User: A cysteine sits partway along the last strand of my target, hydrogenase maturation factor HypA from Nitrospirota, and a nanobody is modelled against that strand.

The target sequence is: MHELYIAQSILDSAVSHCLESGCNRIESVTIQVGLASGVMSEALNFAFDAIKAGTIAETASLITEKVAPECVCKNCAQIFEPTDSFILICPECQSTDVSITKGFELQMLCLEAI

The starting nanobody is: EVQLVESGGGLVRAGGSLRLSCAASLRVLLLINGTMGWFRQDPGKEREFVAAITTLGGTTSYPDSVKGRFTISKDNARNAVYLQMNNLKPEDTAVYYCAVGRGSSVAPEDYDYWGQGTQVTVSS

Modelled complex:
Amino acid sequence: MHELYIAQSILDSAVSHCLESGCNRIESVTIQVGLASGVMSEALNFAFDAIKAGTIAETASLITEKVAPECVCKNCAQIFEPTDSFILICPECQSTDVSITKGFELQMLCLEAI
Amino acid sequence: EVQLVESGGGLVRAGGSLRLSCAASLRVLLLINGTMGWFRQDPGKEREFVAAITTLGGTTSYPDSVKGRFTISKDNARNAVYLQMNNLKPEDTAVYYCAVGRGSSVAPEDYDYWGQGTQVTVSS
């Protein structure tokens, strides 16, 4: 259900961009999906495939580019990828004053059209 | 495959002007947040950055060697990019390539698609 709503939004945006550019067939759509976004890329692909029929995206591929989570330490500015634990500690200075700066992305990057 | 085609090159006297155009010939890459650019290359040398424009906001970048003489612009409806070259000098002689990509505006490795190039020759 959630992925179907997202897939419909992607399809609508891709169709709109394609038509505004004077094109009439979409061959691929590339989106960026952060691994912390809660979106399952396989479910999103299945949903996109289910709704694209009868549109100018009927033969299009949906390509997902995954973004790993990334943190920045506010104390020493170290950039690091969080570990499997829920506790975020800077590996350089051991501060717990840390921000997550990547991993929540859900956006279209580009599409290929004719 | 996305293919870009440059046009508008040719022979011009020093001090003259040319306008280069770049458009997709078949499959068009539509960048939501990307960069369109121009590069040039002499035989045996690396490609040199000439101009770039972002697809959002239309922010332009130029090296000092062409700043004030060259202007990049885009036509969003045609997904096309242009390079106006004024006050041309013999050192501007090169093959000019257009490129599109999602990356940095100045580094050639960040551009995904390239044209075949158009020759610009500036005679004294």
């Amino acid at each position: 259900m959630h992925e179907l709503y997202i897939a419909q939004s992607i399809l609508d945006s891709a169709v709109s961009h394609c038509l505004e550019s004077g094109c009439n067939r979409i061959e691929s759509v590339t989106i960026q999906v952060g691994l912390a976004s809660g979106v399952m890329s396989e479910a999103l692909n299945f949903a996109f495939d289910a709704i694209k029929a009868g549109t100018i995206a009927e033969t299009a591929s949906l390509i997902t580019e995954k973004v790993a989570p990334e943190c920045v330490c506010k104390n020493c500015a170290q950039i690091f990828e969080p570990t499997d634990s829920f506790i975020l500690i800077c590996p350089e200075c051991q501060s717990t004053d840390v921000s997550i700066t990547k991993g929540f992305e859900l956006q279209m990057l580009c599409l290929e059209a004719i | 495959e996305v293919q870009l085609v440059e046009s508008g090159g040719g022979l011009v006297r020093a001090g003259g002007s040319l306008r280069l155009s770049c458009a997709a010939s078949l499959r068009v890459l539509l960048l939501i947040n990307g960069t369109m650019g121009w590069f040039r290359q002499d035989p045996g040398k690396e490609r040199e950055f000439v101009a770039a424009i972002t697809t959002l906001g239309g922010t332009t970048s130029y090296p000092d060697s062409v700043k004030g003489r060259f202007t990049i612009s885009k036509d969003n409806a045609r997904n096309a990019v242009y390079l106006q070259m004024n006050n041309l000098k013999p050192e501007d002689t090169a093959v000019y390539y257009c490129a599109v990509g999602r990356g940095s505006s100045v580094a050639p490795e960040d551009y995904d698609y390239w044209g075949q190039g158009t020759q610009v020759t500036v005679s004294s």

How do they meet?

Expert: Every structure and outcome here comes from a model's prediction, with no experiment behind it. Numbering is sequential along each chain, without an antibody scheme.

The cysteine is the target's C110. The binder's CDR1 lies along its strand, with V28, L30 and I32 making backbone hydrogen bonds to the target's A113, L111 and L109. Each step changes binder residues in the parent, the best design so far.

User: What does I32L+G57F do?

Expert: It is predicted to be deleterious. In the parent, I32 packs against the target's H17, M108 and L109, while G57 in CDR2 has no steady contact. Leucine moves the side chain's branch point and phenylalanine restricts a flexible glycine. Either could matter, but the variant has no reliable pose to inspect.

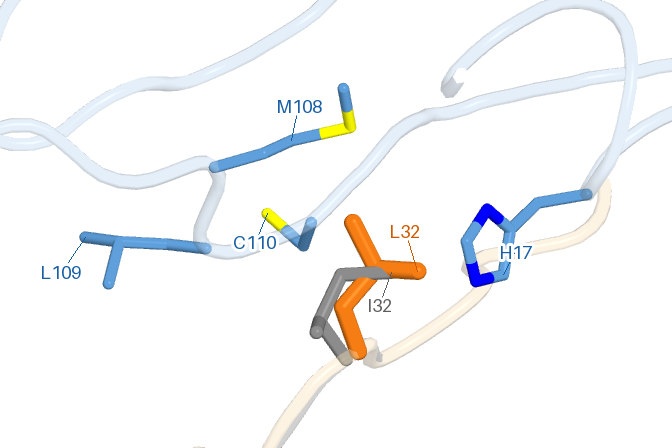
I32L beside the target's H17, M108, L109 and C110, with the old side chain gray, the new one orange and target residues blue. Each close-up shows one of several predicted models, with close polar atoms joined by dashes; the discussion ignores those that don't recur across predictions.

User: And R102D+Y113F, in CDR3?

Expert: Predicted affinity falls. R102 forms a salt bridge with the target's E65, which aspartate would be expected to repel. Phenylalanine lacks the hydroxyl suited to Y113's hydrogen bond with the target's E112. The variant's placement is uncertain, so both explanations are inferences.

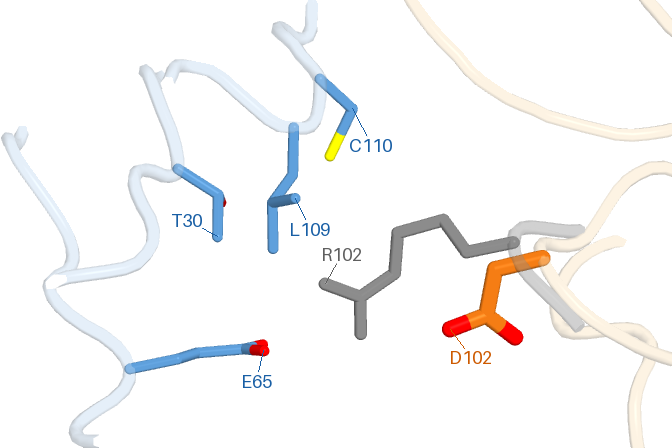
R102D laid onto the parent's pose, near the target's E65, L109 and C110.

User: What about T35P+S104D?

Expert: The pair is inferior by the score. Neither T35 in CDR1 nor S104 in CDR3 steadily touches the target, and the variant docks without confidence. Contacts don't explain this, though proline might distort the loop.

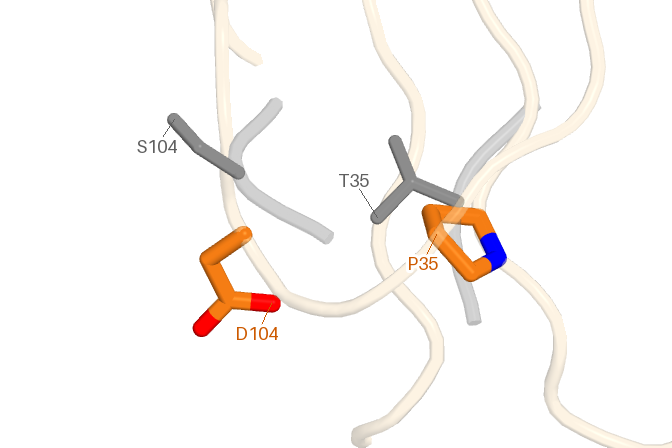
T35P and S104D laid onto the parent's pose, with no target residue close enough to draw.

User: How does V28I+L31M fare?

Expert: The modelled interaction gets weaker. V28 rests against the target's C23, whereas L31 only grazes the target's L109 and C110. Both replacements stay hydrophobic, so shape may matter, but no dependable pose emerges.

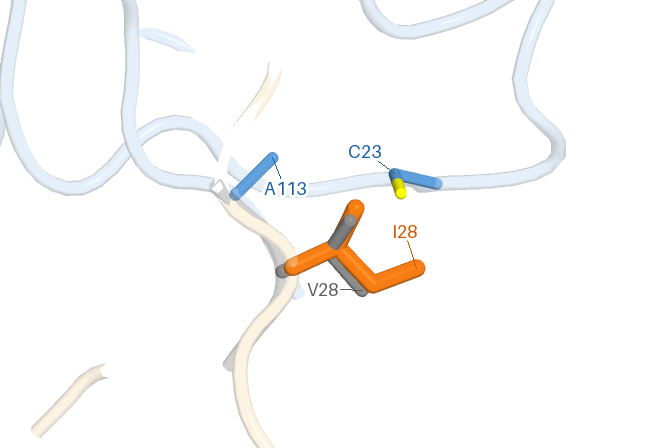
V28I beside the target's C23 and A113.

User: And L30R+L31I?

Expert: This is predicted to be damaging. L30 lies against the target's S21 and L111, between helix and strand. A long, charged arginine plausibly suits that spot poorly, although the pose is unresolved and L31I may contribute.

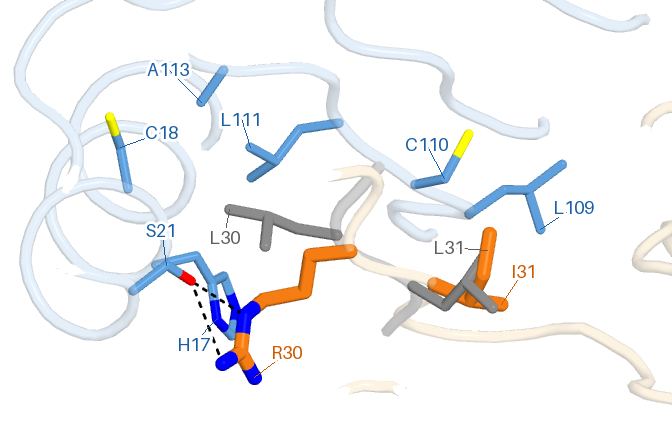
L30R and L31I among the target's H17, S21, C110 and L111.

User: What happens with L29T+L31E?

Expert: Predicted affinity falls sharply. L29 packs on the target's C110, with L31 just brushing it. Making both polar may strip the cysteine of its hydrophobic cover, though the model cannot place this variant reliably.

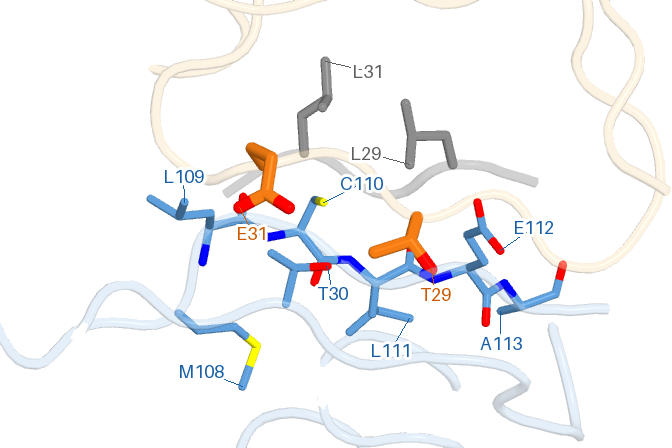
L29T and L31E laid onto the parent's pose, along the target's L109, C110 and L111.

User: And L26G+L29R?

Expert: It is inferior by the score. Glycine removes a side chain that hardly reaches the target's A113 and may loosen CDR1, while arginine puts charge where leucine meets the target's C110. With no trustworthy pose, either remains a suspect.

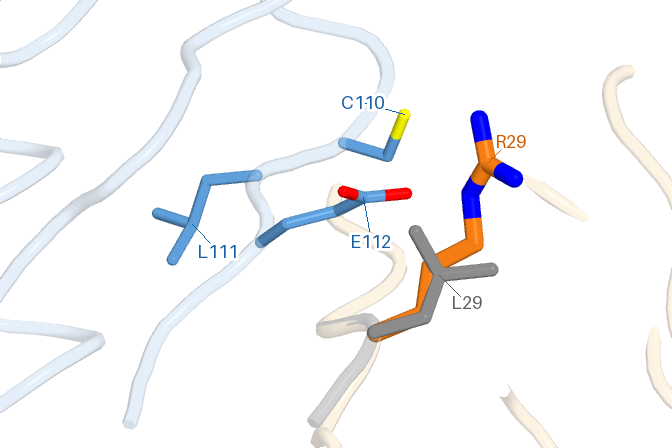
L29R beside the target's C110, L111 and E112.

User: What does L26W+L30M do?

Expert: The modelled interaction weakens. Tryptophan adds bulk at the edge of the site, and methionine replaces the branched leucine against the target's S21 and L111. The binding mode is uncertain, so contacts offer no explanation.

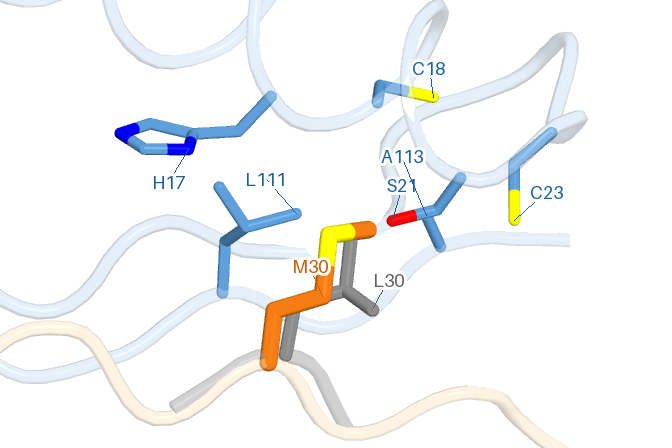
L30M near the target's H17, C18, S21 and L111.

User: How about V28Y+L30R?

Expert: The pair is predicted to be deleterious. Both positions pair with the target's strand, and both receive much larger side chains. Crowding is plausible, but L30R again comes with a second change and no convincing pose.

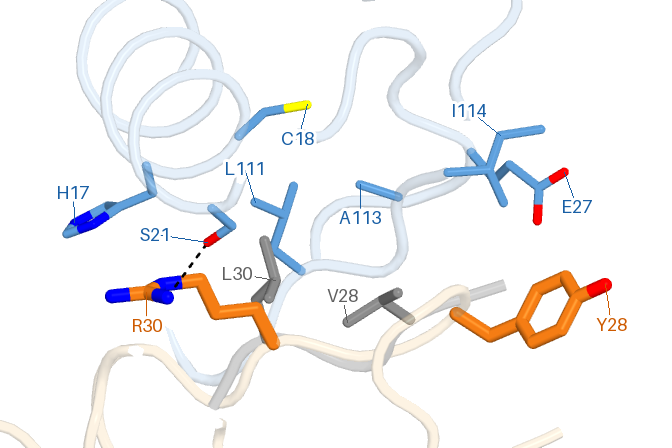
V28Y and L30R near the target's S21, L111, A113 and I114.

User: And R27T+L30I?

Expert: Predicted affinity rises greatly, and this becomes the parent. Position 27 gives up its salt bridges to the target's E27 and E112, though threonine still packs on E112. I30 keeps leucine's contacts and backbone bond and also reaches the target's H17. The framework's N79 gains a hydrogen bond to the backbone of the target's S21.

Threonine and isoleucine both branch at the beta carbon, which favors an extended backbone and may steady the strand pairing. Neither can be credited alone.

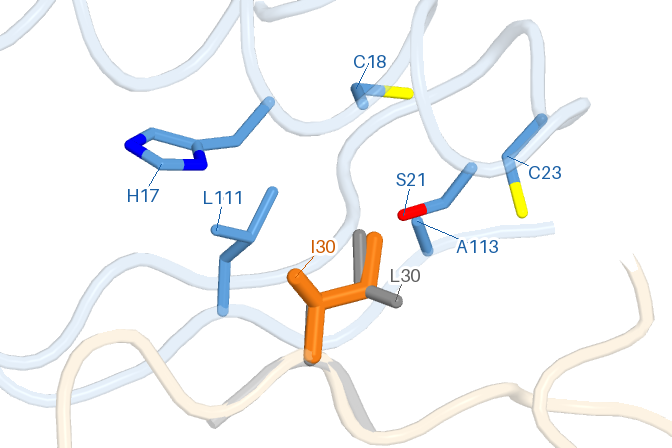
L30I among the target's H17, C18, S21 and L111.

User: From that parent, what does L29M+Y113I do?

Expert: It is inferior by the score. M29 keeps the contact with the target's C110 and extends to its E112. The binder's Y113, by now only grazing E112, becomes an isoleucine with no steady contact. Methionine's flexibility or the missing tyrosine might offset the extra reach.

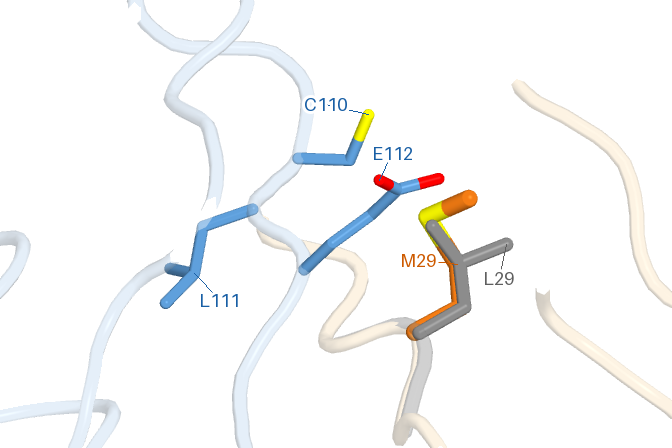
L29M beside the target's C110, L111 and E112.

User: And V28L+I32F?

Expert: The modelled interaction gets weaker. L28 keeps valine's contacts, F32 adds the target's C110 and L111, and T27 picks up the target's A113. However, I30 loses the target's H17 and S21, and N79 loses its hydrogen bond. The larger side chains may shift the binder away from the helix.

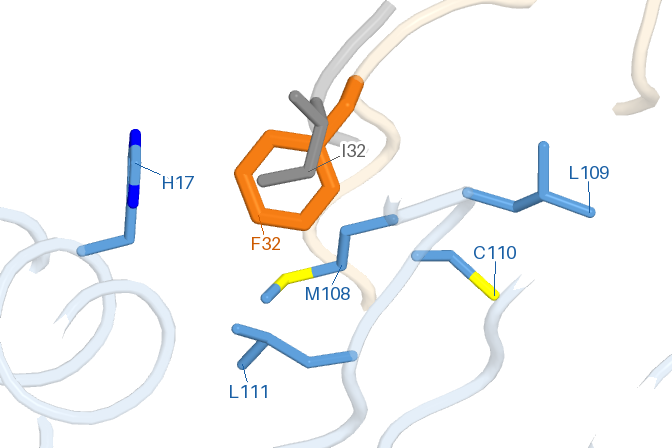
I32F among the target's H17, M108, L109, C110 and L111.

User: What about T27Y+I32M?

Expert: Predicted affinity drops. Y27 leaves the target's E112 for its E27 and I114, while M32 retains isoleucine's contacts. N79's hydrogen bond disappears again. Both changes remove beta branching, which may make the loop less suited to the strand.

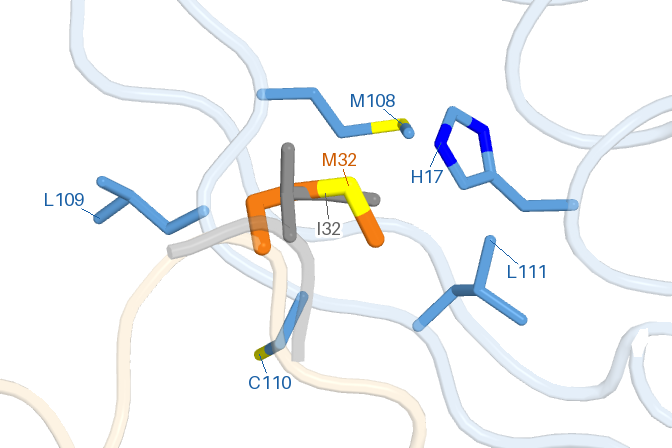
I32M near the target's H17, M108 and L109.

User: And V28Y+I32F?

Expert: This is predicted to be strongly damaging. Y28 keeps the contacts with the target's C23 and A113, F32 again adds its C110 and L111, and T27 gains A113, but N79's bond is lost. The variant differs from V28L+I32F only at position 28, suggesting that tyrosine fits there less well than leucine.

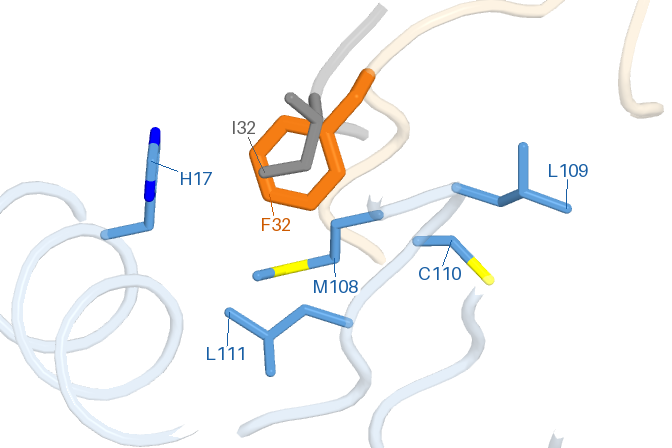
I32F against the target's H17, M108, L109, C110 and L111.

User: How does L29I+L31Y fare?

Expert: It is predicted to be beneficial and becomes the new parent. I29 still packs on the target's C110, and Y31 now joins it, where leucine made only glancing contact. I30 loses the target's H17 and R102 stops packing on the target's L109. Fuller cover of the cysteine, or another beta-branched residue in the strand, may outweigh those losses.

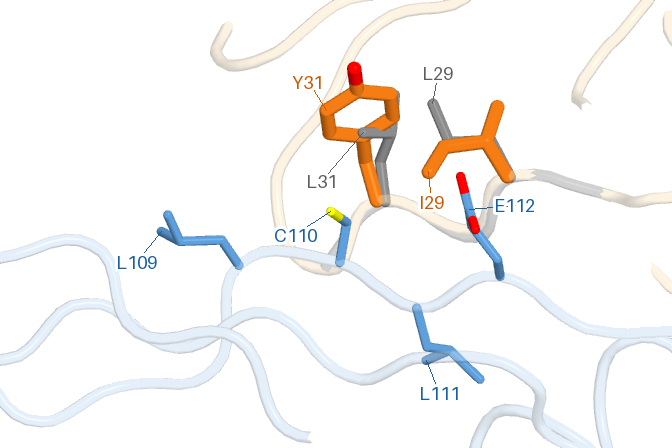
L29I and L31Y along the target's L109, C110, L111 and E112.

User: What does V28R+I29D do to it?

Expert: Predicted affinity falls steeply. Charged residues replace the hydrophobic ones resting on the target's C23 and C110, and aspartate might also repel the target's E112. No reliable pose remains to check that reading.

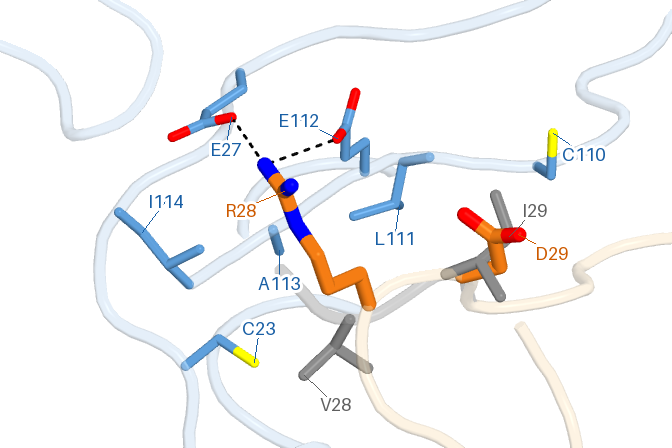
V28R and I29D near the target's C23, C110, E112 and A113.

User: And I30Y+Y113F?

Expert: The pair is far inferior by the score, and its pose is uncertain. The binder's Y113 scarcely meets the target, so suspicion falls more on position 30, where a ring may not fit between the target's S21 and L111.

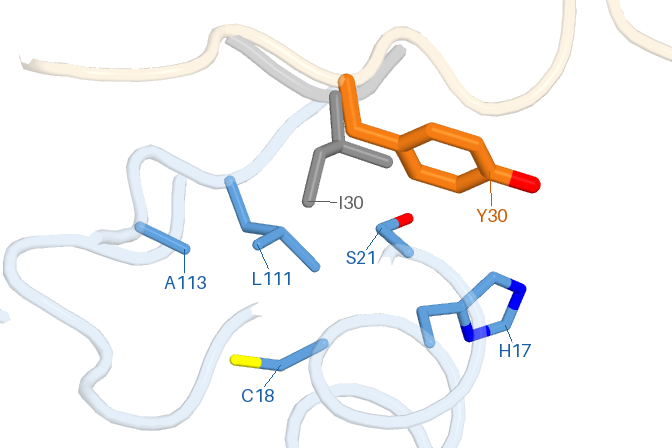
I30Y among the target's H17, C18, S21 and L111.

User: What about T27I+Y113L?

Expert: The modelled interaction gets much weaker. I27 keeps the target's E112 and adds its I114, the binder's L113 has no steady contact, and I29 slips off the target's C110. Isoleucine is beta-branched like threonine, so branching alone is not enough. The lost cysteine contact may matter, but the two changes cannot be separated.

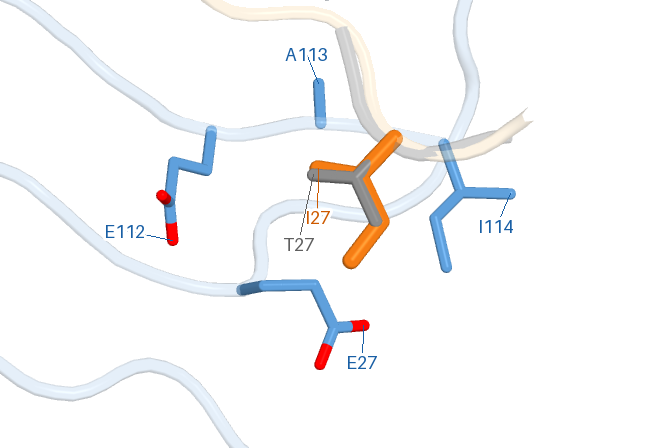
T27I near the target's E27, E112, A113 and I114.

User: Which design is best overall?

Expert: The one carrying R27T+L29I+L30I+L31Y. It is far superior to the start by the score, with moderate confidence in its predicted interface.

Its sequence is: EVQLVESGGGLVRAGGSLRLSCAASLTVIIYINGTMGWFRQDPGKEREFVAAITTLGGTTSYPDSVKGRFTISKDNARNAVYLQMNNLKPEDTAVYYCAVGRGSSVAPEDYDYWGQGTQVTVSS

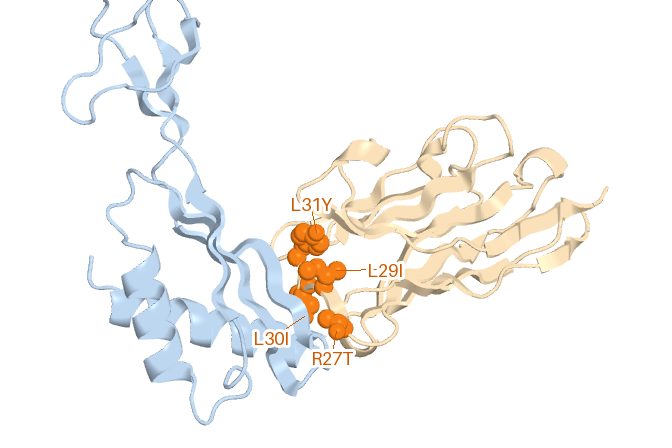
The whole final complex, with the target pale blue, the binder pale orange and the changed side chains as orange spheres.

User: What does this target want from a binder?

Expert: The predictions favor an extended CDR1 whose positions 28, 30 and 32 pair backbone to backbone with the target's A113, L111 and L109. Compact, beta-branched hydrophobic side chains do best there: V28 against the target's C23, I30 against its S21 and L111, and I32 against its H17, M108 and L109.

On the strand's other face, the models prefer I29 and Y31 covering the target's C110, and a small, polar T27 beside its E112, which the framework's V2 also touches. Around this core, N79 hydrogen-bonds to the target's S21 backbone and R102 forms a salt bridge with its E65.

The predictions argue against charge at positions 28 to 31, rings at 28, 30 or 32, and bulk added merely to gain contacts. Every variant replacing the binder's Y113 also scores lower. Because all changes come in pairs, these preferences for single positions remain inferences.